# Antibody variants against the putative regulatory protein MalR

The target is the bacterial putative regulatory protein MalR: MNKNIDCNQKSPNNIYEVQCPTLYALNILGQKWKLPIIWYLAENDITRYNELKRRIKGITTTMLTKSLRELEEYNIIVRTQYNTIPPKVEYSLTERGKALIPVLSGLNAWGEEQIEIDRSK

The starting antibody Fv, with its heavy (H:) and light (L:) chains each numbered sequentially, is: VH: QVQLVQSGAEVKKPGASVKVSCKGSGYNFEFFKHHWVRQAPGQRLEWIGEILQVVKKIKYNQKFKGRVTLTVDISASTAYMELSSLRSEDTAVYYCAREGLMGPKFIWGQGTLVTVSS VL: DVVMTQSPLSLPVTPGEPASISCRSSQSLEHEYLGNSLNWYLQKPGQSPQLLIYGADDRGSGVPDRFSGSGSGTDFTLKISRVEAEDVGVYYCMQSFQFPFTFGQGTKVEIK

Predicted structure:
């Protein structure tokens, strides 16, 4: 089996047409609302739906619900329902979701540096 | 619950050094930026610098570069600020703060009073 | 360094009435992608600062909706729609647009 994966082996019409682990990861995360949700849950250990809706500026109920469902399907987040009065539903990162944080912190640091460079022009 | 607990008050003589600690809990310490800010009596808040340990990136306010050293002990979930060659105008309350992942949403420690006097 | 200028520096208020604090920067804090890098903190007597507003107009977690921020570029405003006794303290604006981060002088809000 070929164990070497080269993100540049193909001439794609779209970068998602290549077979590489980096693009696999971007396919999981590539909806614009998923990253803000992951970041918010990383900052705030356990969070309810209405808090996410309020904190993520510009997100619609439809998009929040869809994004949460997709993240849950990828096992990035877990949805926990408690039988309290009134009923309580909470979201949190799984261990798989938490493992993304150092990677995203690195990307964030790189992005900050690029903004600084562009500002110096 | 995110908490930052700082070391206790210190009294130092001019020319000495001080090392203030900031222990965090309730989050993965090395993945968040930690800032240091001070407030001298009757003065505005003054930013000292920031550290993001996971990528070993440090930024200093140029006023303090050469006298300040920021470090993190990941195993202890503790950030340190060391300020050397102390002068009386360094008397201040020194705060650590954790920056949120989506912008400069700081959660502050309780502050550490450092007094520099003869 | 970006100079931050607050006004007023002292603001006596009556509980139940509105309050407004201005913050002006020596250069624009607006970025096409990041928005306006202007933040507001409250330091209550004997306490460390606490976040009120980030990004000019976003309330921090747990911050009551009587606090609102507005403005862009170089001119920013913090408003308290109805001041309560617990709102006394010194209010600071802080720019996070470029290093070093800098703070305004503070606005002391006290009950009259």
């Amino acid at each position: 089996m070929n164990k070497n994966i080269d993100c540049n082996q193909k001439s794609p019409n779209n970068i998602y047409e290549v077979q590489c682990p980096t693009l696999y990861a971007l396919n999981i995360l590539g909806q614009k609302w998923k990253l803000p949700i992951i970041w918010y849950l990383a900052e705030n250990d356990i969070t309810r739906y209405n808090e996410l809706k309020r904190r993520i500026k510009g997100i619609t109920t439809t998009m929040l619900t869809k994004s949460l469902r997709e993240l849950e399907e990828y096992n990035i987040i877990v949805r926990t329902q408690y039988n309290t009065i009134p009923p309580k539903v909470e979201y949190s990162l799984t261990e798989r979701g938490k493992a993304l944080i150092p990677v995203l912190s690195g990307l964030n640091a790189w992005g900050e540096e690029q903004i600084e460079i562009d500002r110096s022009k | 619950q995110v908490q930052l607990v700082q070391s206790g008050a210190e009294v130092k003589k001019p020319g000495a050094s001080v090392k203030v600690s900031c222990k965090g809990s309730g989050y993965n310490f090395e993945f968040f930026k930690h800032h240091w800010v001070r407030q001298a009596p009757g003065q505005r808040l003054e930013w000292i610098g920031e550290i993001l340990q996971v990528v070993k990136k440090i930024k200093y306010n140029q006023k303090f570069k050469g006298r300040v050293t920021l470090t993190v002990d990941i195993s202890a979930s503790t950030a340190y600020m060391e300020l050397s060659s102390l002068r009386s105008e360094d008397t201040a309350v020194y705060y650590c703060a954790r920056e949120g992942l989506m912008g400069p949403k700081f959660i502050w420690g309780q502050g550490t009073l450092v007094t520099v006097s003869s | 360094d970006v100079v931050m200028t607050q006004s007023p520096l002292s603001l006596p208020v009556t509980p139940g009435e509105p309050a407004s604090i201005s913050c002006r920067s020596s250069q624009s804090l607006e970025h096409e992608y990041l928005g306006n890098s202007l933040n507001w903190y409250l330091q209550k007597p004997g306490q460390s600062p606490q976040l009120l507003i980030y990004g000019a107009d976003d309330r921090g977690s747990g911050v009551p909706d009587r606090f609102s921020g507005s403005g862009s570029g170089t001119d920013f405003t913090l408003k308290i729609s109805r001041v309560e006794a617990e709102d006394v303290g010194v209010y600071y604006c802080m720019q996070s647009f470029q290093f070093p981060f800098t703070f305004g002088q503070g606005t002391k809000v006290e009950i009259k």

All structures and outcomes here are computational predictions, and none has been tested experimentally.

## H:Val55→His

H:Val55, in CDR-H2, only grazes Gly106 and Ala109 of the target, whose residues carry no prefix. Histidine is predicted to leave binding essentially unchanged, so the starting sequence remains the working design. The new side chain hydrogen-bonds to Ser105 and rests against Ala109, but H:Val54 loses its contact with Pro102, which may offset these gains.

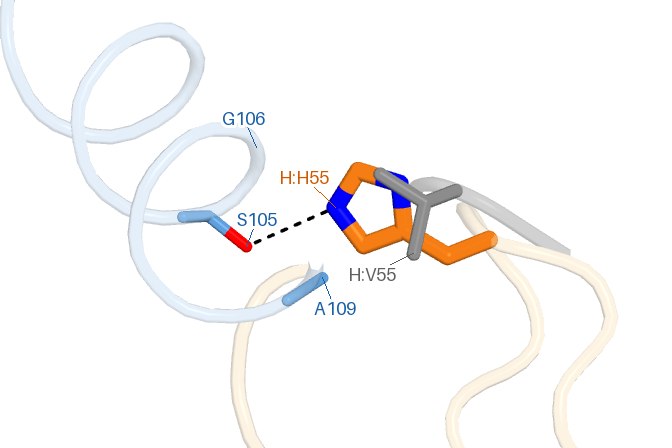
H:Val55→His is shown with the old side chain in gray, the new one in orange, and the target's Ser105, Gly106 and Ala109 in blue. These views use one predicted model apiece and draw its polar contacts as dashes; the description keeps to bonds found in a majority of the models.

## L:Phe99→Tyr

L:Phe99, in CDR-L3, makes marginal contact with Glu116. The tyrosine variant is expected to bind about equally well and is not retained. Its ring merely brushes Glu112, suggesting that the added hydroxyl finds no useful partner.

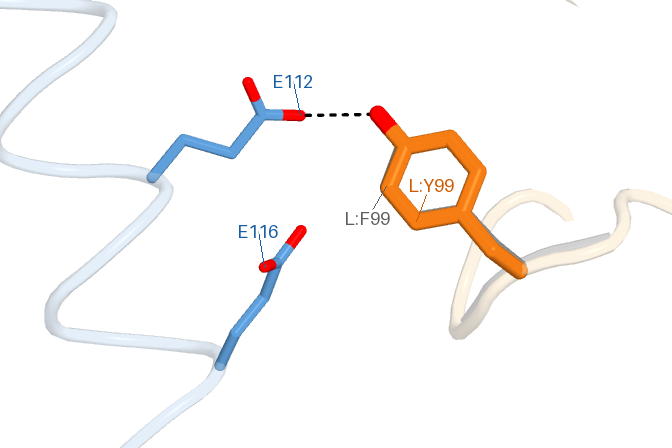
L:Phe99→Tyr is shown with the target's Glu112 and Glu116.

## H:Phe31→Ile and H:Lys57→Arg

H:Phe31, in CDR-H1, lies against Ile101 and Pro102, while H:Lys57, in CDR-H2, scarcely reaches Ala109 and Glu113. Together the mutations are predicted to improve binding greatly, and this variant becomes the working design.

H:Ile31 keeps only the Ile101 contact, whereas H:Arg57 forms salt bridges with Glu112 and Glu113. Elsewhere, H:Leu101 reaches Ala42, and Glu43 gains a salt bridge with H:Arg98 while losing a backbone hydrogen bond with H:Met102. Arginine's broad, positive guanidinium group plausibly suits the neighboring glutamates, although this variant cannot separate the two mutations.

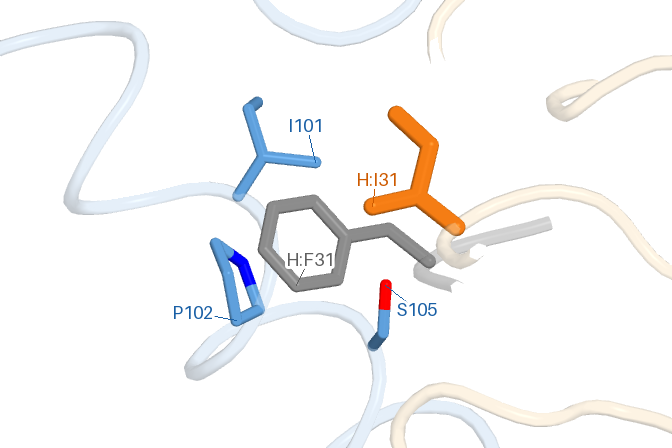
H:Phe31→Ile is shown with the target's Ile101, Pro102 and Ser105.

## H:Val55→Ile and H:Arg57→Lys

Within CDR-H2, H:Val55 lightly touches Ser105, Gly106 and Ala109, and H:Arg57 bridges Glu112 and Glu113. The double variant is expected to be a weaker binder and is set aside. H:Ile55 packs against Ser105 and Gly106. H:Lys57 contacts Ala109 and keeps the Glu113 bridge but loses Glu112, which now lies near the similarly charged H:Glu50. H:Lys59 also loses a bridge to Glu113. Poorer charge pairing is a likely cause, though isoleucine may contribute.

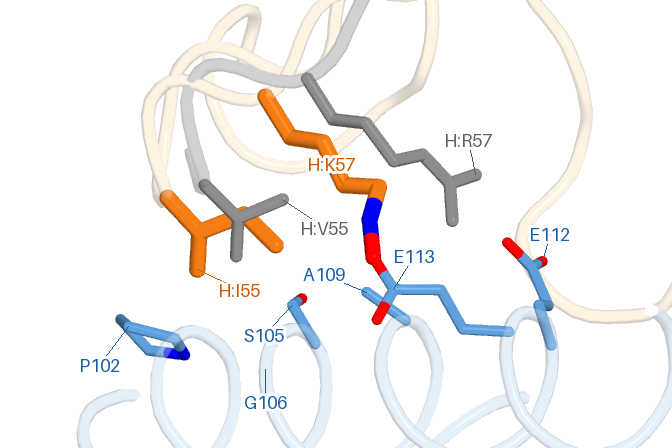
H:Val55→Ile and H:Arg57→Lys are shown with target residues including Ser105, Gly106, Ala109, Glu112 and Glu113.

## L:Phe97→Tyr

L:Phe97, in CDR-L3, lies against Arg119 and hydrogen-bonds to it through the backbone. Predicted binding hardly changes with tyrosine, and the working design stands. Both contacts persist alongside an extra hydrogen bond to Arg119, which perhaps only replaces one with water.

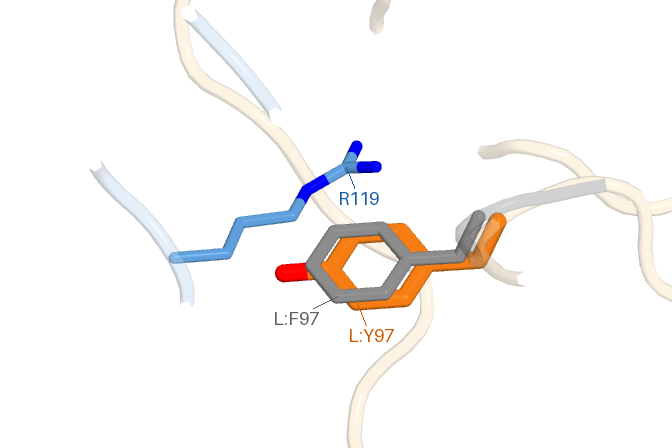
L:Phe97→Tyr is shown with the target's Arg119.

## H:Gly100→Ser

H:Gly100, in CDR-H3, has only faint contact with Glu43. Serine is predicted to improve binding and joins the working design. It hydrogen-bonds to Glu43, while H:Val55 settles against Ser105 and H:Glu50 comes close to Glu112. The benefit probably comes from giving the Glu43 carboxylate another partner, and replacing glycine may also steady the loop.

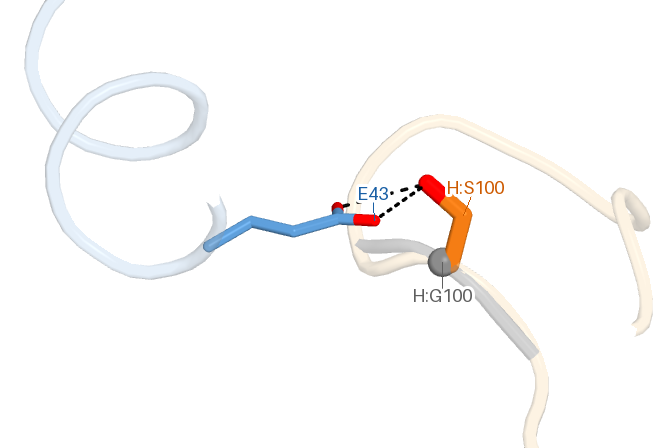
H:Gly100→Ser is shown with the target's Glu43.

## H:Leu101→Tyr

H:Leu101, in CDR-H3, nestles against Trp39, Ala42 and Glu43, and its backbone hydrogen-bonds to Glu43. Tyrosine is predicted to impair binding severely, so leucine stays. Of these contacts only Trp39 survives, and H:Val55 also leaves Ser105. The long, flat ring probably fits poorly where the branched leucine sits, disturbing the backbone interaction.

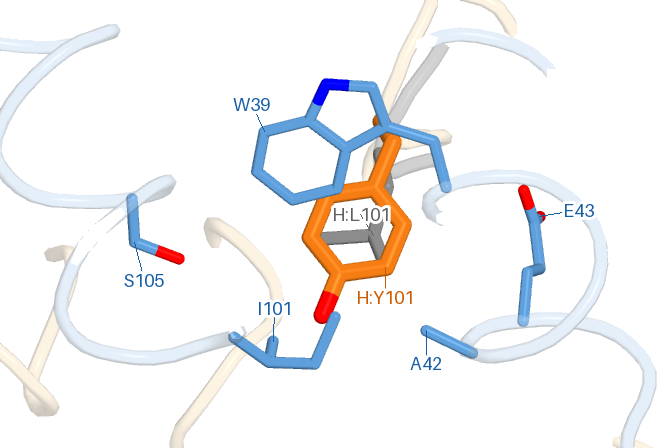
H:Leu101→Tyr is shown with target residues including Trp39, Ala42 and Glu43.

## L:Phe97→Gln

L:Phe97 still engages Arg119 through packing and a backbone hydrogen bond. The glutamine variant is expected to be neither stronger nor weaker and is not carried forward. Both interactions remain, suggesting that neither requires an aromatic ring.

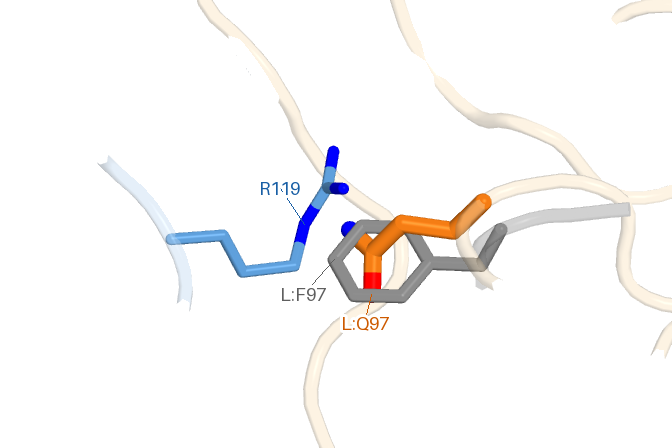
L:Phe97→Gln is shown with the target's Arg119.

## L:Phe99→His

L:Phe99 sits just within reach of Glu116. Histidine has no appreciable effect on predicted binding, and phenylalanine is kept. A hydrogen bond to Glu116 appears, but the cost of removing water from the polar groups may cancel its value.

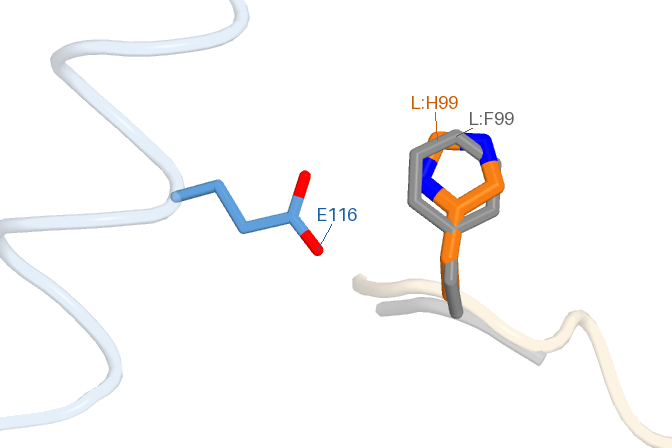
L:Phe99→His is shown with the target's Glu116.

## H:Val55→Tyr

In the working design, H:Val55 rests on Ser105. The tyrosine variant is expected to be a much weaker binder and is discarded. Its ring lies on Gly106 and Ala109 instead. Since histidine is tolerated in the starting background, rings as such seem acceptable, but the larger tyrosine may crowd this helical surface.

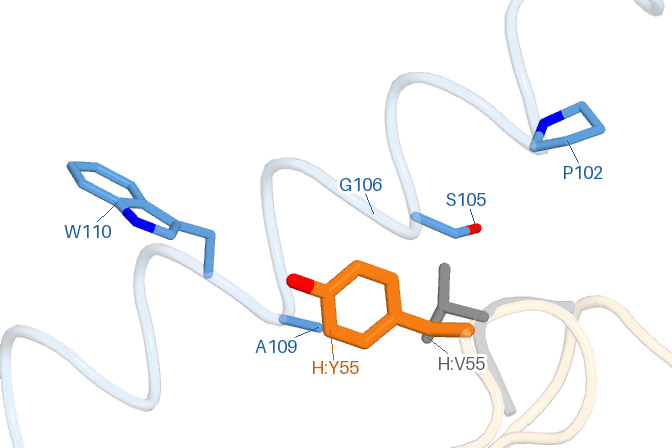
H:Val55→Tyr is shown with target residues including Ser105, Gly106 and Ala109.

## H:Val54→Leu and L:Leu34→Val

H:Val54, in CDR-H2, contacts Pro102, and L:Leu34, in CDR-L1, contacts Ile115. The pair is predicted to impair binding, and neither mutation is kept. H:Leu54 still meets Pro102, whereas the shorter L:Val34 hardly reaches Ile115. Lost hydrophobic packing is a plausible explanation, but a cost from enlarging H:Val54 cannot be excluded.

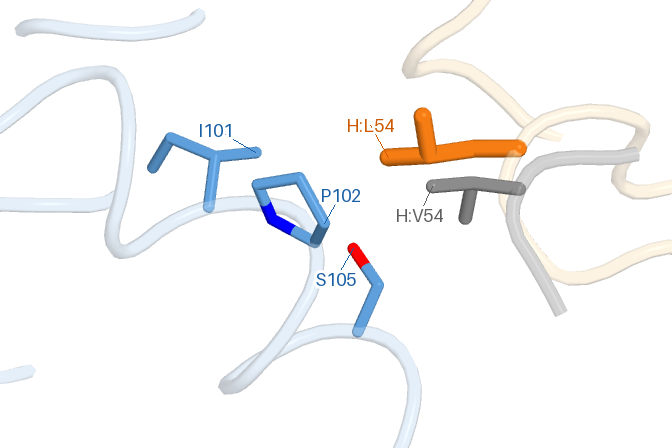
H:Val54→Leu is shown with the target's Ile101, Pro102 and Ser105.

## H:Lys33→Asp and L:Phe97→His

H:Lys33, in CDR-H1, forms a salt bridge with Glu112, while L:Phe97 adjoins Arg119. This variant is expected to be a weaker binder, leaving the working design unchanged. H:Asp33 has no stable target contact, whereas L:His97 preserves the Arg119 interactions and adds a hydrogen bond. Given the tolerance for other replacements of L:Phe97, the charge reversal near Glu112 is the likelier cause, though it is not tested alone.

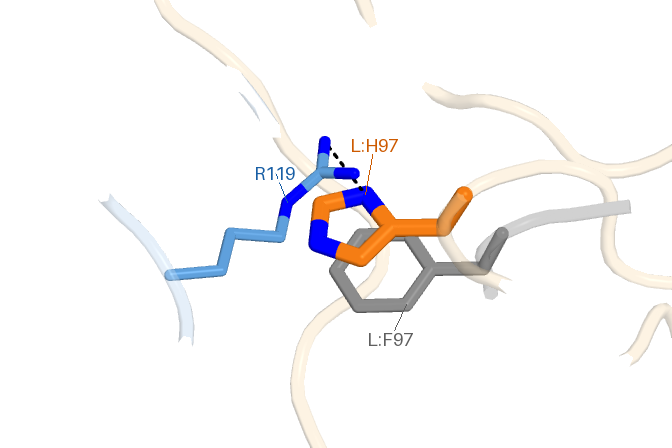
L:Phe97→His is shown with the target's Arg119.

## L:Phe97→Tyr in the H:Ser100 background

L:Phe97, still against Arg119, is again replaced by tyrosine, now with H:Ser100 present. Binding is predicted to stay about the same, and the mutation is not adopted. The additional hydrogen bond to Arg119 recurs, again showing that a new contact need not bring a benefit.

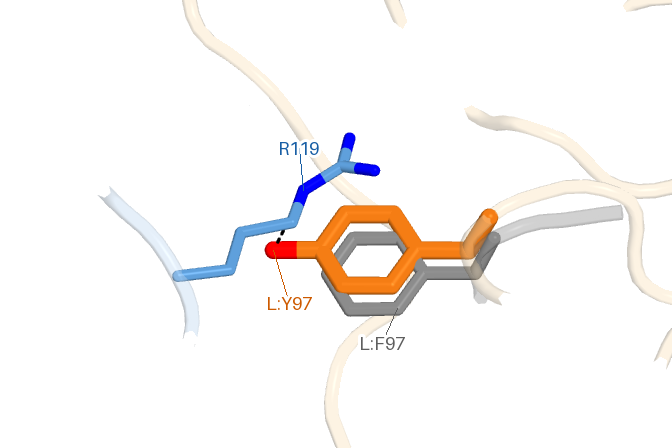
L:Phe97→Tyr is shown beside the target's Arg119.

## H:Arg57→Trp and L:Phe97→Asp

At this stage H:Arg57 forms a salt bridge with Glu112, and L:Phe97 retains its Arg119 contacts. The combination is predicted to impair binding and is dropped. H:Trp57 spreads over Ala109, Glu112 and Glu113 without offering a charge. L:Asp97 keeps the backbone hydrogen bond and exchanges packing for a salt bridge with Arg119. Covering glutamates with a neutral ring may cost more than the new bridge returns, although the two effects are not separated.

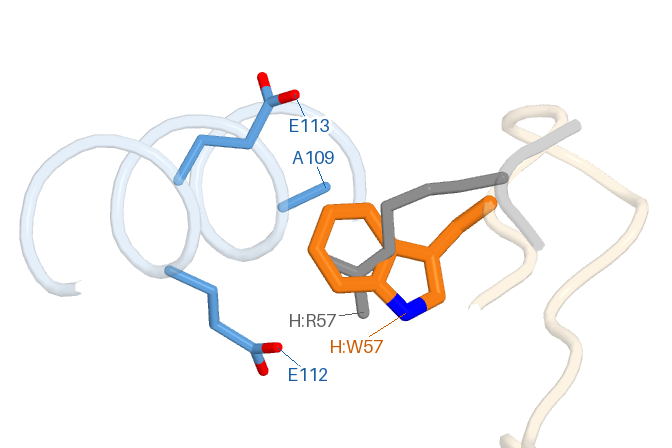
H:Arg57→Trp is shown with the target's Ala109, Glu112 and Glu113.

## H:Ile31→Trp

H:Ile31, in CDR-H1, packs only against Ile101. The tryptophan variant is expected to be a stronger binder and becomes the working design. The indole keeps Ile101 and extends to Ala42 and Lys98, while H:Arg57 gains contact with Ala109. The broad ring probably buries nonpolar surface that isoleucine cannot reach.

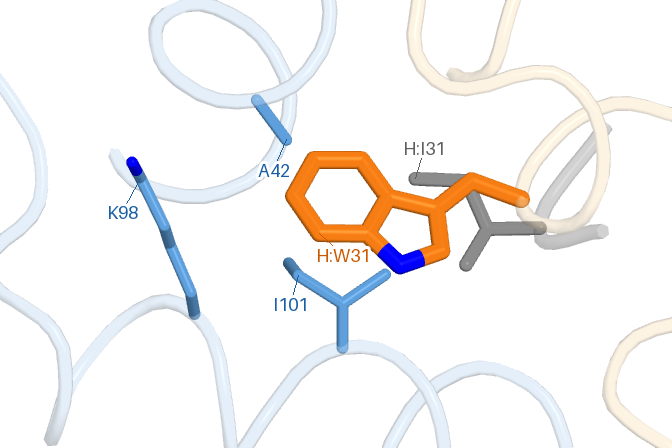
H:Ile31→Trp is shown with the target's Ala42, Lys98 and Ile101.

## H:Phe32→Asp and L:Gln98→Asp

H:Phe32, in CDR-H1, lies against Glu43, and L:Gln98, in CDR-L3, skims Arg119. The two aspartates are predicted to impair binding greatly and are not retained. H:Asp32 has no lasting target contact, and L:Asp98 remains peripheral. H:Trp31 trades Ala42 and Lys98 for Pro102, which H:Val54 no longer contacts. Replacing a ring with a negative charge near Glu43 plausibly unsettles CDR-H1, but neither mutation is isolated.

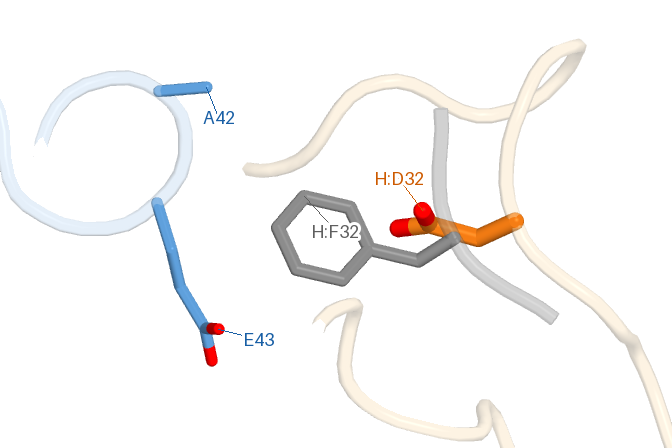
H:Phe32→Asp is shown with the target's Ala42 and Glu43.

## The final design and what the predictions favor

The best design overall carries H:Phe31→Trp, H:Lys57→Arg and H:Gly100→Ser, and is expected to be a much stronger binder than the start.

Its sequence is: VH: QVQLVQSGAEVKKPGASVKVSCKGSGYNFEWFKHHWVRQAPGQRLEWIGEILQVVKRIKYNQKFKGRVTLTVDISASTAYMELSSLRSEDTAVYYCARESLMGPKFIWGQGTLVTVSS VL: DVVMTQSPLSLPVTPGEPASISCRSSQSLEHEYLGNSLNWYLQKPGQSPQLLIYGADDRGSGVPDRFSGSGSGTDFTLKISRVEAEDVGVYYCMQSFQFPFTFGQGTKVEIK

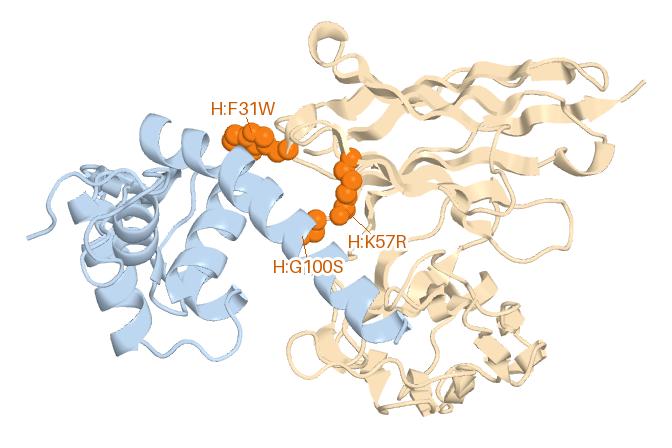
The final complex is shown with the target in pale blue, the binder in pale orange, and side chains that differ from the start as orange spheres.

The confidently modelled interface centers on two acidic regions of MalR and the nonpolar surfaces beside them. Around Glu43, the predictions favor a small hydrogen-bond donor at H:Ser100 and a branched aliphatic side chain at H:Leu101, accompanied by a salt bridge from H:Arg98 and packing from H:Phe32 and H:Met102. Nearby, they favor the broad ring of H:Trp31 across Ala42, Lys98 and Ile101.

Around Glu112 and Glu116, they favor keeping the positive charges of H:Lys33, H:Arg57 and H:Lys59. Compact H:Val54 and H:Val55 suit Pro102 and Ser105, and L:Leu34 has the length to reach Ile115. L:Phe97 and L:Phe99 tolerate the single substitutions tried, with no predicted gain from extra hydrogen bonds.

The predictions argue most clearly against tyrosine in place of H:Val55 or H:Leu101. On the less direct evidence of paired mutations, they also disfavor aspartate in place of H:Phe32 or H:Lys33, replacing H:Arg57, and shortening L:Leu34.